# Antibody substitutions against a glutaredoxin-related protein

A negatively charged aspartate sits in a loop of the target, a glutaredoxin-related protein from Amygdalobacter, flanked by strands and near a helix bearing leucine and lysine. The binder is an antibody Fv, numbered sequentially along each chain. Every structure and binding effect described here is computed, not measured.

Target: MIKVYGMPTCPDCVFVDEQIKDNANFQIIDIGANVRNLREFLSLRDKLEAFLEAKKAGSIGIPCFMLEDGTVSLNPAVVGLKQRTEADVIKGQACSLDGTGC

Starting antibody: VH: EVQLVESGGGLVQPGGSLRLSCAASGYTFDSHNIHWVRQAPGKGLEWVGMIMIVLDDTRFNPNFKDRFTISADTSKNTAYLQMNSLRAEDTAVYYCATRNPSNPGKVYWGQGTLVTVSS VL: DIQMTQSPSSLSASVGDRVTITCKSSQSLLDTVLGKNGLAWYQQKPGKAPKLLIYWASNLQSGVPSRFSGSGSGTDFTLTISSLQPEDFATYYCQQDDGRSYTFGQGTKVEIK

Backbone model:
């Protein structure tokens, strides 16, 4: 089962969540729902190099995907999902002031 | 310049216990998974288990789950394999290997430490 | 409980030969969500730690010569050395990665003829 760390107020996370609705291969972990989920995500974000570019950009680093083999990626394509496009960002909400996402 | 150095191997009697160490350097210790793999003399490779250090989560080959444990000490950049109730068939070279969870092609191995279980 | 079977168990070849080693798993290694096969190839020389050659069945590891290639999907996988070099005489292992276990094949020894 692939873990998806995110939260409902993140447009990139909502975009991903719509693609995996009713898909038992994915487990959504809402980092805003409780402190335990947030601590688990922060352990990944504080340590893993997958988050280097997100940290430089001032982004949270969600949605974040953890594969069963322990691989961690911020790229939805790694798990066969579509990413929000530049056109989607211009039309919709962005998590940062520069529109680079969450 | 990633380095893994195993230590703690040696001669032990059947029924005994031994703790192996895997000292890591040249990368951020918490950001990688550590695997233990063994190789009996003249035999193939056998996966023992692993630890996801960032989450303190372990997984084991079922053959070892009851006798072996894996832990890590992040203050020392060291992972451990605790082996209990050792048997002659546990005689092997024990390797540690690190795997970057952000890039599955980045895998680094130590040189191994020999464990001999004999009376 | 995935079993990995390599063939042949050993072979003799000359420098310049094309060498093919096969690996068969008891279960499909294709992850249908990821579109990837959890299969790696390792090289090991006597007294040395294993060296990763190929991951995800066909991805060549950085620094590995292009004469090495991997192919296959599902249960049947192949490592090919297009033109054997003196440094390629070693034992080769396939290894499955289903996210829960990391089973190795029994190995294939490649010897100089």
């Amino acid at each position: 089962m692939i873990k998806v760390y995110g939260m409902p107020t993140c447009p990139d996370c909502v975009f991903v969540d719509e693609q995996i609705k009713d898909n038992a291969n994915f487990q959504i972990i809402d980092i805003g729902a409780n402190v335990r989920n947030l601590r688990e995500f922060l352990s990944l974000r504080d340590k893993l190099e997958a988050f280097l570019e997100a940290k430089k950009a001032g982004s949270i680093g969600i949605p974040c995907f953890m594969l069963e083999d322990g691989t961690v990626s911020l790229n939805p394509a790694v798990v066969g999902l579509k990413q929000r496009t530049e056109a989607d960002v211009i039309k919709g909400q962005a998590c940062s002031l520069d529109g680079t996402g969450c | 310049e990633v380095q893994l150095v195993e230590s703690g191997g040696g001669l032990v009697q059947p029924g005994g216990s031994l703790r192996l160490s895997c000292a890591a350097s040249g990368y951020t210790f918490d950001s990688h998974n550590i695997h233990w793999v063994r190789q009996a003399p003249g035999k193939g490779l056998e996966w023992v288990g692993m630890i996801m250090i960032v989450l303190d989560d372990t997984r084991f080959n079922p053959n070892f789950k009851d006798r072996f444990t894996i832990s890590a000490d992040t203050s020392k950049n060291t992972a451990y394999l605790q082996m209990n109730s050792l048997r002659a068939e546990d005689t092997a070279v024990y390797y540690c290997a690190t795997r970057n969870p952000s890039n599955p092609g980045k895998v680094y191995w130590g040189q191994g430490t020999l464990v001999t279980v004999s009376s | 409980d995935i079993q990995m079977t390599q063939s042949p168990s050993s072979l003799s070849a000359s420098v310049g030969d094309r060498v093919t080693i096969t690996c068969k798993s008891s279960q499909s290694l294709l992850d249908t969500v990821l579109g990837k096969n959890g299969l790696a190839w390792y090289q090991q020389k006597p007294g040395k730690a294993p060296k990763l050659l190929i991951y995800w069945a066909s991805n060549l590891q950085s620094g590995v010569p292009s004469r090495f290639s991997g192919s296959g999907s599902g249960t049947d996988f192949t490592l090919t050395i297009s033109s054997l070099q003196p440094e390629d005489f070693a034992t080769y292992y396939c290894q499955q990665d289903d996210g829960r276990s990391y089973t190795f094949g029994q190995g294939t020894k490649v010897e100089i003829k």

Antibody residues are labeled heavy or light; all others belong to the target. At the start, heavy Arg99 forms a salt bridge with that aspartate, Asp69, while CDR-H2 lies against the helix at Leu44 and Lys47. Each trial modifies the baseline, the best design so far.

## 1. Heavy 55, light 97 and 99

Heavy Leu55 to Asn, light Asp97 to Asn and light Gly99 to Ile together underperform in silico. The variant cannot be placed reliably. Losing heavy Leu55's nonpolar contact with Leu44 and Met66 may outweigh any relief from removing light Asp97's charge near Asp69.

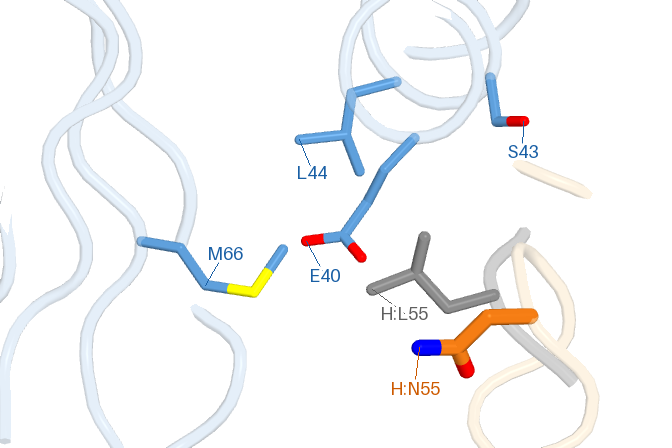
Heavy Leu55 to Asn, overlaid on the earlier pose near Leu44 and Met66, with the old side chain gray, the new orange and target residues blue. In every panel, a dashed line is a polar contact in that particular model; only those that persist from model to model count as bonds in the text.

## 2. Heavy 30, 31 and 101

Heavy Asp30 to Phe, Ser31 to Asp and Pro101 to Val are predicted to stabilize the complex, and become the baseline. Heavy Phe30 gives up a salt bridge but still rests against Lys47. Heavy Asp31 hydrogen-bonds to the Glu49 backbone despite their like charges, and heavy Thr28 also engages Glu49. Heavy Val101 preserves proline's backbone hydrogen bond with Val72. No single substitution can take the credit.

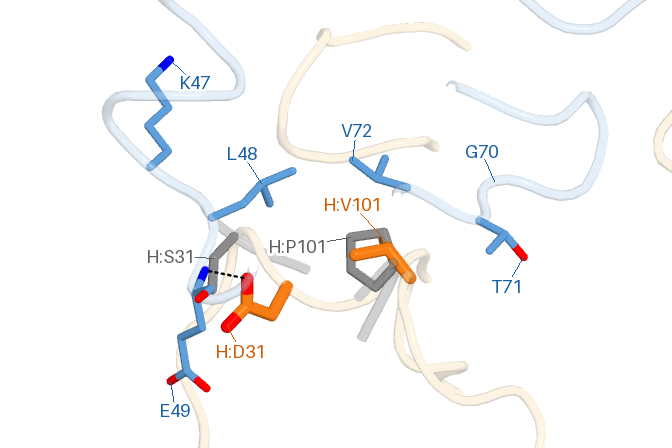
Heavy Pro101 to Val and Ser31 to Asp, with Leu48, Glu49 and Val72.

## 3. Heavy 55 and 102, light 34

Heavy Leu55 to Ala, heavy Ser102 to Ile and light Leu34 to Val are far inferior by the score. No dependable pose emerges. Both leucines shrink, plausibly leaving gaps at Leu44 and Met66 and at Leu67 and Val79, and the serine hydroxyl that bonded to Val72's backbone disappears.

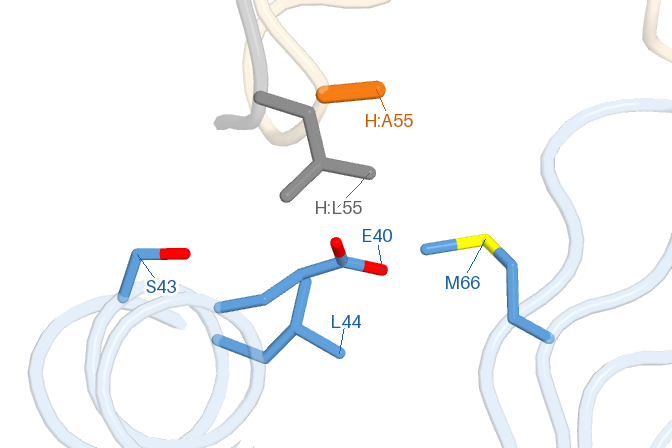
Heavy Leu55 to Ala, overlaid on the earlier pose beside Leu44 and Met66.

## 4. Light 102

Light Tyr102 to Phe underperforms badly in silico. The tyrosine only grazes Asp69, yet removing its hydroxyl leaves the pose uncertain. The contacts do not explain so large an effect.

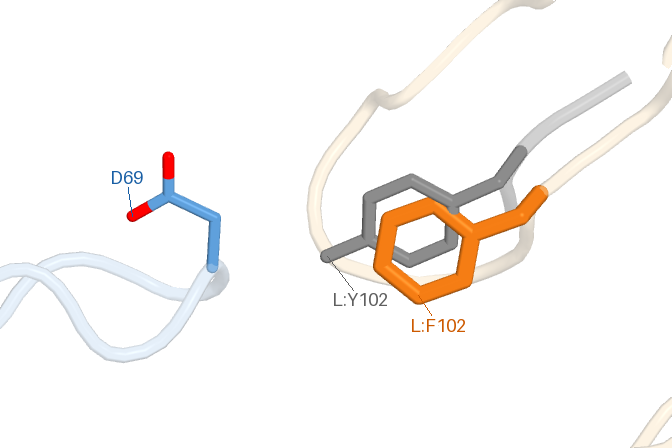
Light Tyr102 to Phe, near Asp69.

## 5. Heavy 54 and 102

Heavy Val54 to Lys with heavy Ser102 to Glu is predicted to destabilize the complex. The placement becomes unreliable. Valine lay against Leu44, Lys47 and Leu48, where a positive charge seems ill suited, although the lost serine bond to Val72 may also matter.

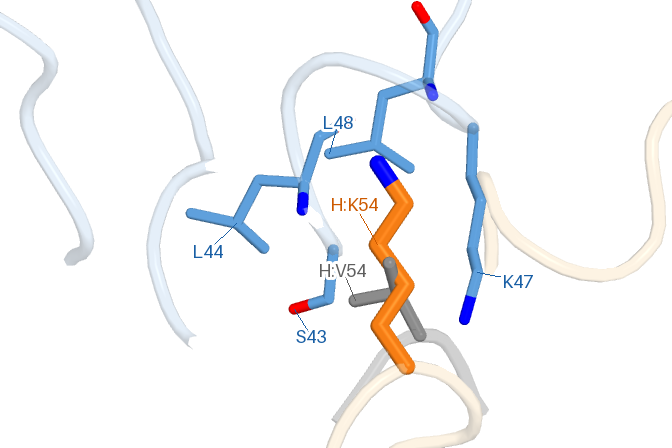
Heavy Val54 to Lys, overlaid on the earlier pose among Leu44, Lys47 and Leu48.

## 6. Light 34

Light Leu34 to Phe is predicted to destabilize the complex severely. Leucine nestled against Leu67 and Val79, whereas the variant finds no convincing pose. This patch probably needs a particular shape as well as hydrophobicity.

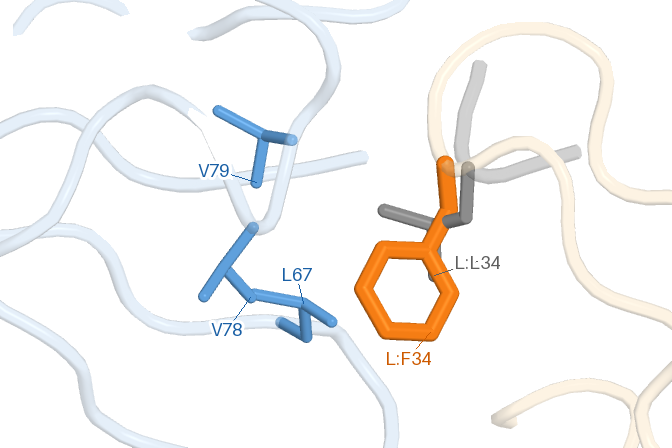
Light Leu34 to Phe, beside Leu67, Val78 and Val79.

## 7. Heavy 100, light 34

Heavy Asn100 to Ser with light Leu34 to Ile outperforms in silico, and both carry forward. Isoleucine keeps leucine's size and its contacts with Leu67 and Val79. Neither residue at heavy 100 touches the target steadily, and hydrogen bonds to Thr71 and Val72 are lost elsewhere, so the contacts leave the gain unexplained.

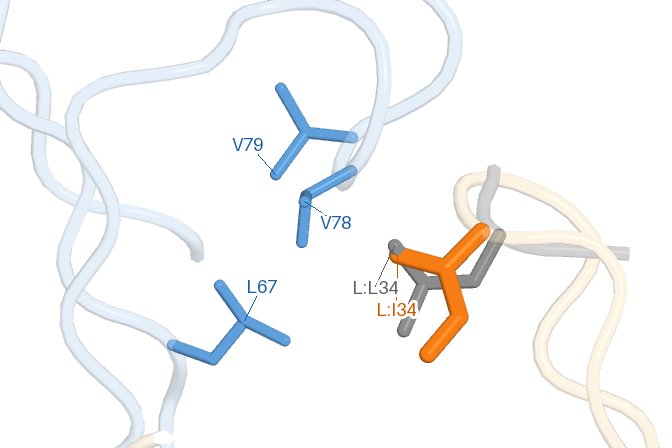
Light Leu34 to Ile, beside Leu67, Val78 and Val79.

## 8. Heavy 102, light 34

Heavy Ser102 to Val with light Ile34 to Tyr is much inferior by the score. The pose is unresolved. Since the serine now only brushes Val72, suspicion falls on the tyrosine, another ring at Leu67 and Val79.

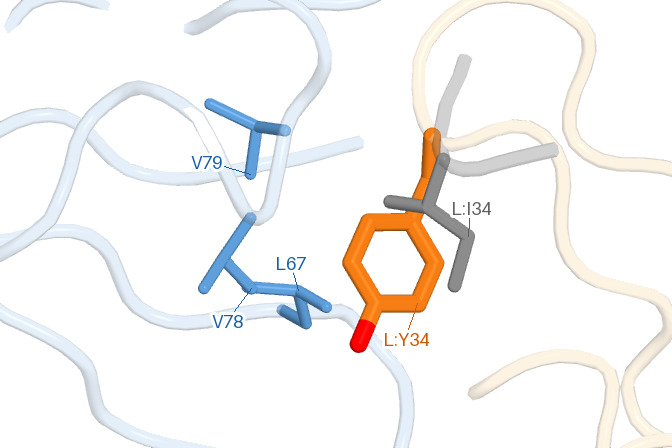
Light Ile34 to Tyr, beside Leu67, Val78 and Val79.

## 9. Heavy 30 and 52

Heavy Phe30 to Leu and Met52 to Leu underperform in silico. Heavy Leu30 still meets Lys47, heavy Leu52 sits closer against Gly70 than methionine did, and heavy Arg59 gains a hydrogen bond to Glu68's backbone. Added contacts need not mean a better prediction.

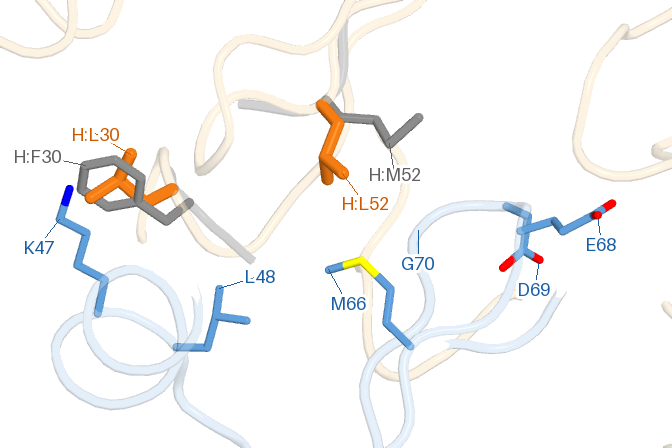
Heavy Met52 to Leu and Phe30 to Leu, with Gly70 and Lys47.

## 10. Heavy 28, light 100

Heavy Thr28 to Ile with light Arg100 to Tyr is predicted to destabilize the complex greatly. No trustworthy pose remains. Isoleucine cannot replace threonine's hydrogen bond to Glu49, and tyrosine removes a positive charge at the fringe of Glu68. Either could be responsible.

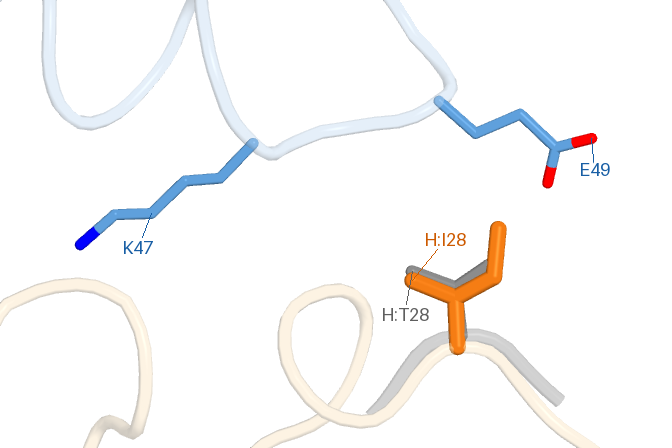
Heavy Thr28 to Ile, near Lys47 and Glu49.

## 11. Heavy 103

Heavy Asn103 to Gly is superior by the score and joins the baseline. Asparagine had no steady contact, glycine just skims Thr71, and heavy Val101 loses contact with Gly70. Glycine's backbone freedom may ease the CDR-H3 conformation, but the contacts offer no clear cause.

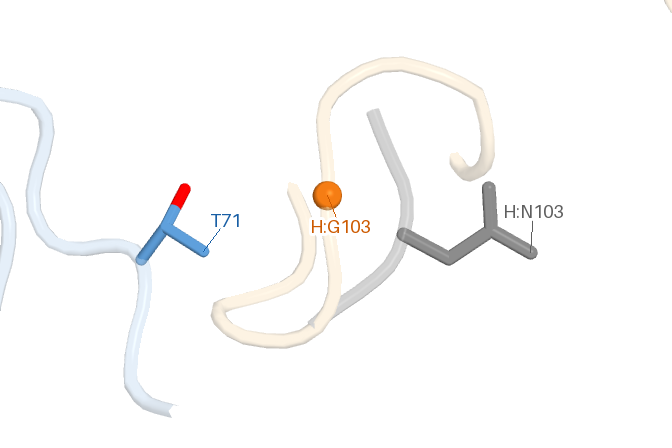
Heavy Asn103 to Gly, near Thr71.

## 12. Heavy 30

Heavy Phe30 to Leu, now alone, is predicted to destabilize the complex. Both side chains touch Lys47, but with leucine, heavy Val54 slips off Lys47 and heavy Thr28 loosens against Glu49. A broad ring may cover the lysine better, which would also fit trial 9.

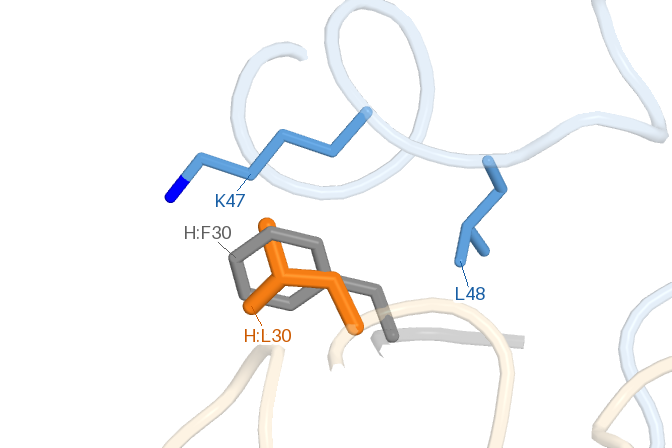
Heavy Phe30 to Leu, beside Lys47 and Leu48.

## 13. Heavy 101, light 102

Heavy Val101 to Ile with light Tyr102 to Phe is inferior by the score. Isoleucine retains the backbone bond to Val72 and adds packing against Leu48 and Val72, while phenylalanine loses the faint touch on Asp69. Trial 4 makes the missing hydroxyl the likelier cause, though here the pose survives.

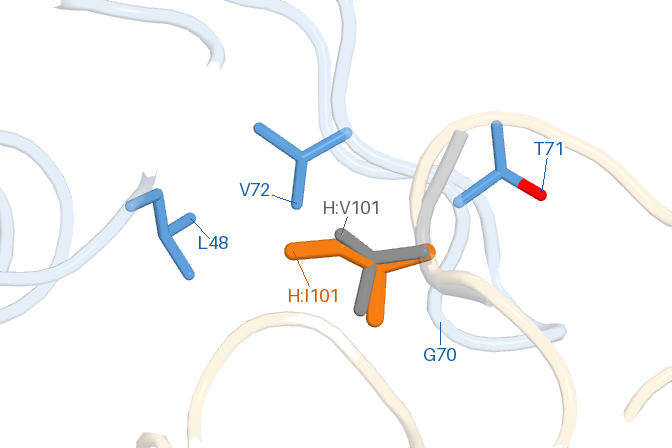
Heavy Val101 to Ile, with Leu48 and Val72.

## 14. Heavy 31, light 97

Heavy Asp31 to Ser with light Asp97 to Leu underperforms in silico. Like-charge pairings with Glu49 and Asp69 disappear, but so do heavy Asp31's backbone bond to Glu49, heavy Thr28's hold there and heavy Arg99's salt bridge. The network apparently matters more than the repulsion.

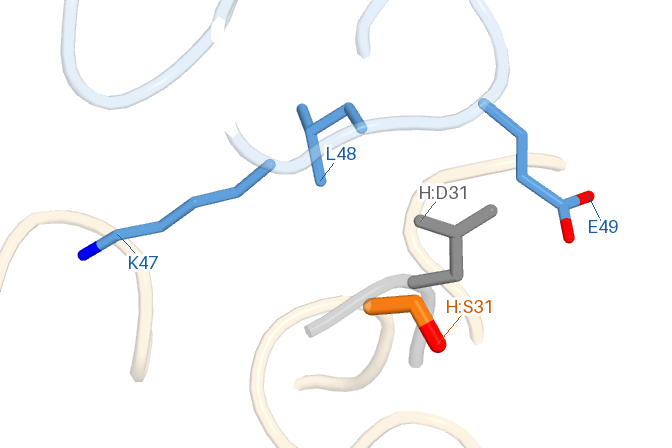
Heavy Asp31 to Ser, beside Leu48 and Glu49.

## 15. Heavy 30, 31 and 55

Heavy Phe30 to Gln, Asp31 to Glu and Leu55 to Gly are predicted to destabilize the complex sharply. The antibody has no reliable placement. The ring on Lys47 and the leucine on Leu44 and Met66 both vanish, and the longer acid may misfit Glu49's backbone; their effects cannot be separated.

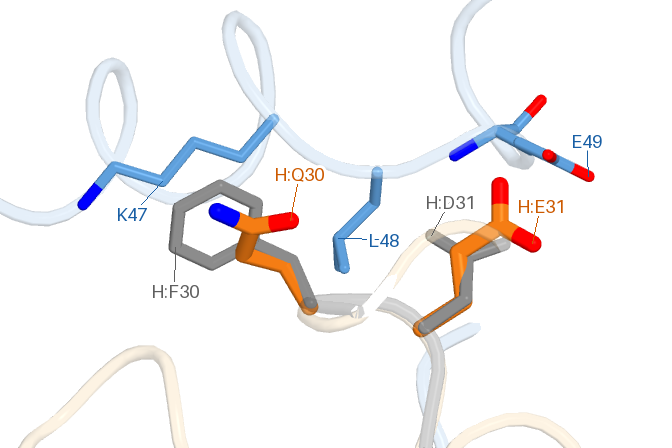
Heavy Asp31 to Glu and Phe30 to Gln, overlaid on the earlier pose near Lys47 and Glu49.

## 16. Heavy 31, light 34

Heavy Asp31 to Leu with light Ile34 to Met falls far below the baseline by the score. The pose is again doubtful. Leucine's side chain cannot hydrogen-bond to Glu49, and flexible methionine may fit Val79 less well than isoleucine.

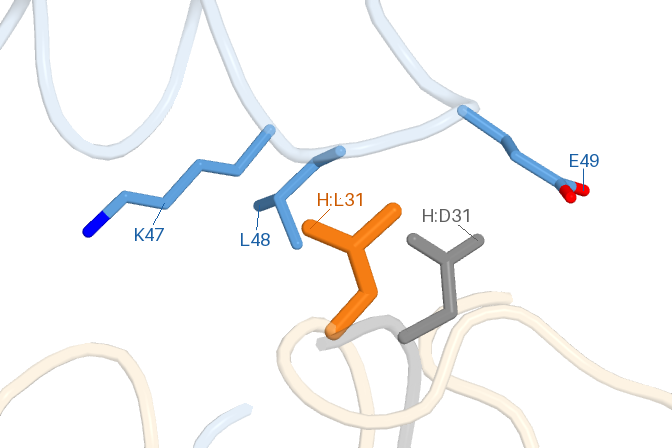
Heavy Asp31 to Leu, overlaid on the earlier pose near Leu48 and Glu49.

## 17. Heavy 33, light 38

Heavy Asn33 to Gln with light Gly38 to Arg outperforms in silico, and both are kept. Glutamine maintains the hydrogen bond to Asp69's backbone. Arginine reaches Asp69, where glycine made no steady contact, and forms a salt bridge. That pairing is a plausible cause, although it is not tested alone.

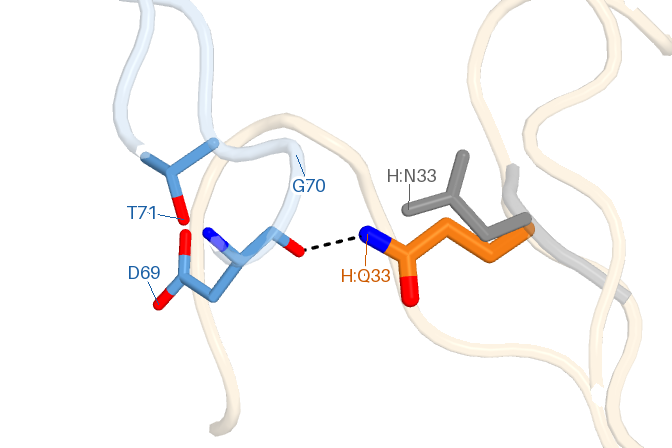
Heavy Asn33 to Gln, with Asp69, Gly70 and Thr71.

## What the predictions favor

The design from trial 17 is the best overall, far superior to the start by the score, with a confidently modeled interface. It carries the substitutions of trials 2, 7, 11 and 17.

Final antibody: VH: EVQLVESGGGLVQPGGSLRLSCAASGYTFFDHQIHWVRQAPGKGLEWVGMIMIVLDDTRFNPNFKDRFTISADTSKNTAYLQMNSLRAEDTAVYYCATRSVSGPGKVYWGQGTLVTVSS VL: DIQMTQSPSSLSASVGDRVTITCKSSQSLLDTVIGKNRLAWYQQKPGKAPKLLIYWASNLQSGVPSRFSGSGSGTDFTLTISSLQPEDFATYYCQQDDGRSYTFGQGTKVEIK

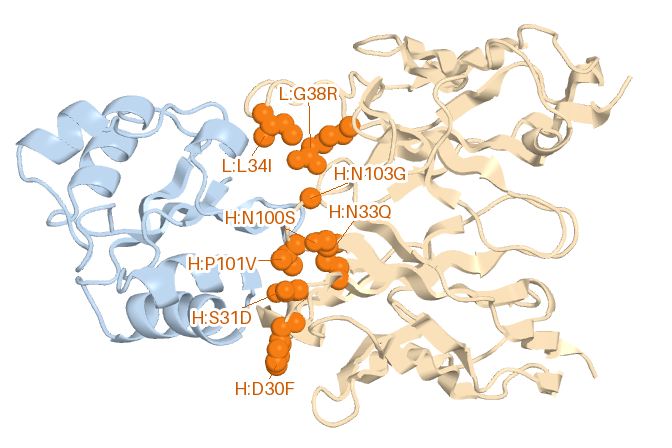
The final complex, with target pale blue, antibody pale orange and side chains that differ from the start as orange spheres.

The predictions favor positive partners for the acidic loop: heavy Arg99 and light Arg38 at Asp69, and light Arg100 at Glu68. Heavy Gln33 and Val101 bond to the backbone at Asp69 and Val72. Glu49 suits short hydrogen-bonding side chains, heavy Thr28 and Asp31. The surface formed by Leu44, Lys47, Leu48 and Met66 suits nonpolar cover from heavy Phe30, Val54 and Leu55.

Away from these contacts, the predictions favor glycine at heavy 103, tyrosine at light 102, and leucine or isoleucine at light 34, although that isoleucine has no steady contact in the final model. They argue against rings at light 34 and leucine at heavy 30. More tentatively, because these substitutions come in groups, they disfavor shrinking heavy Leu55, charging heavy 54, or giving up the hydrogen bonds to Glu49.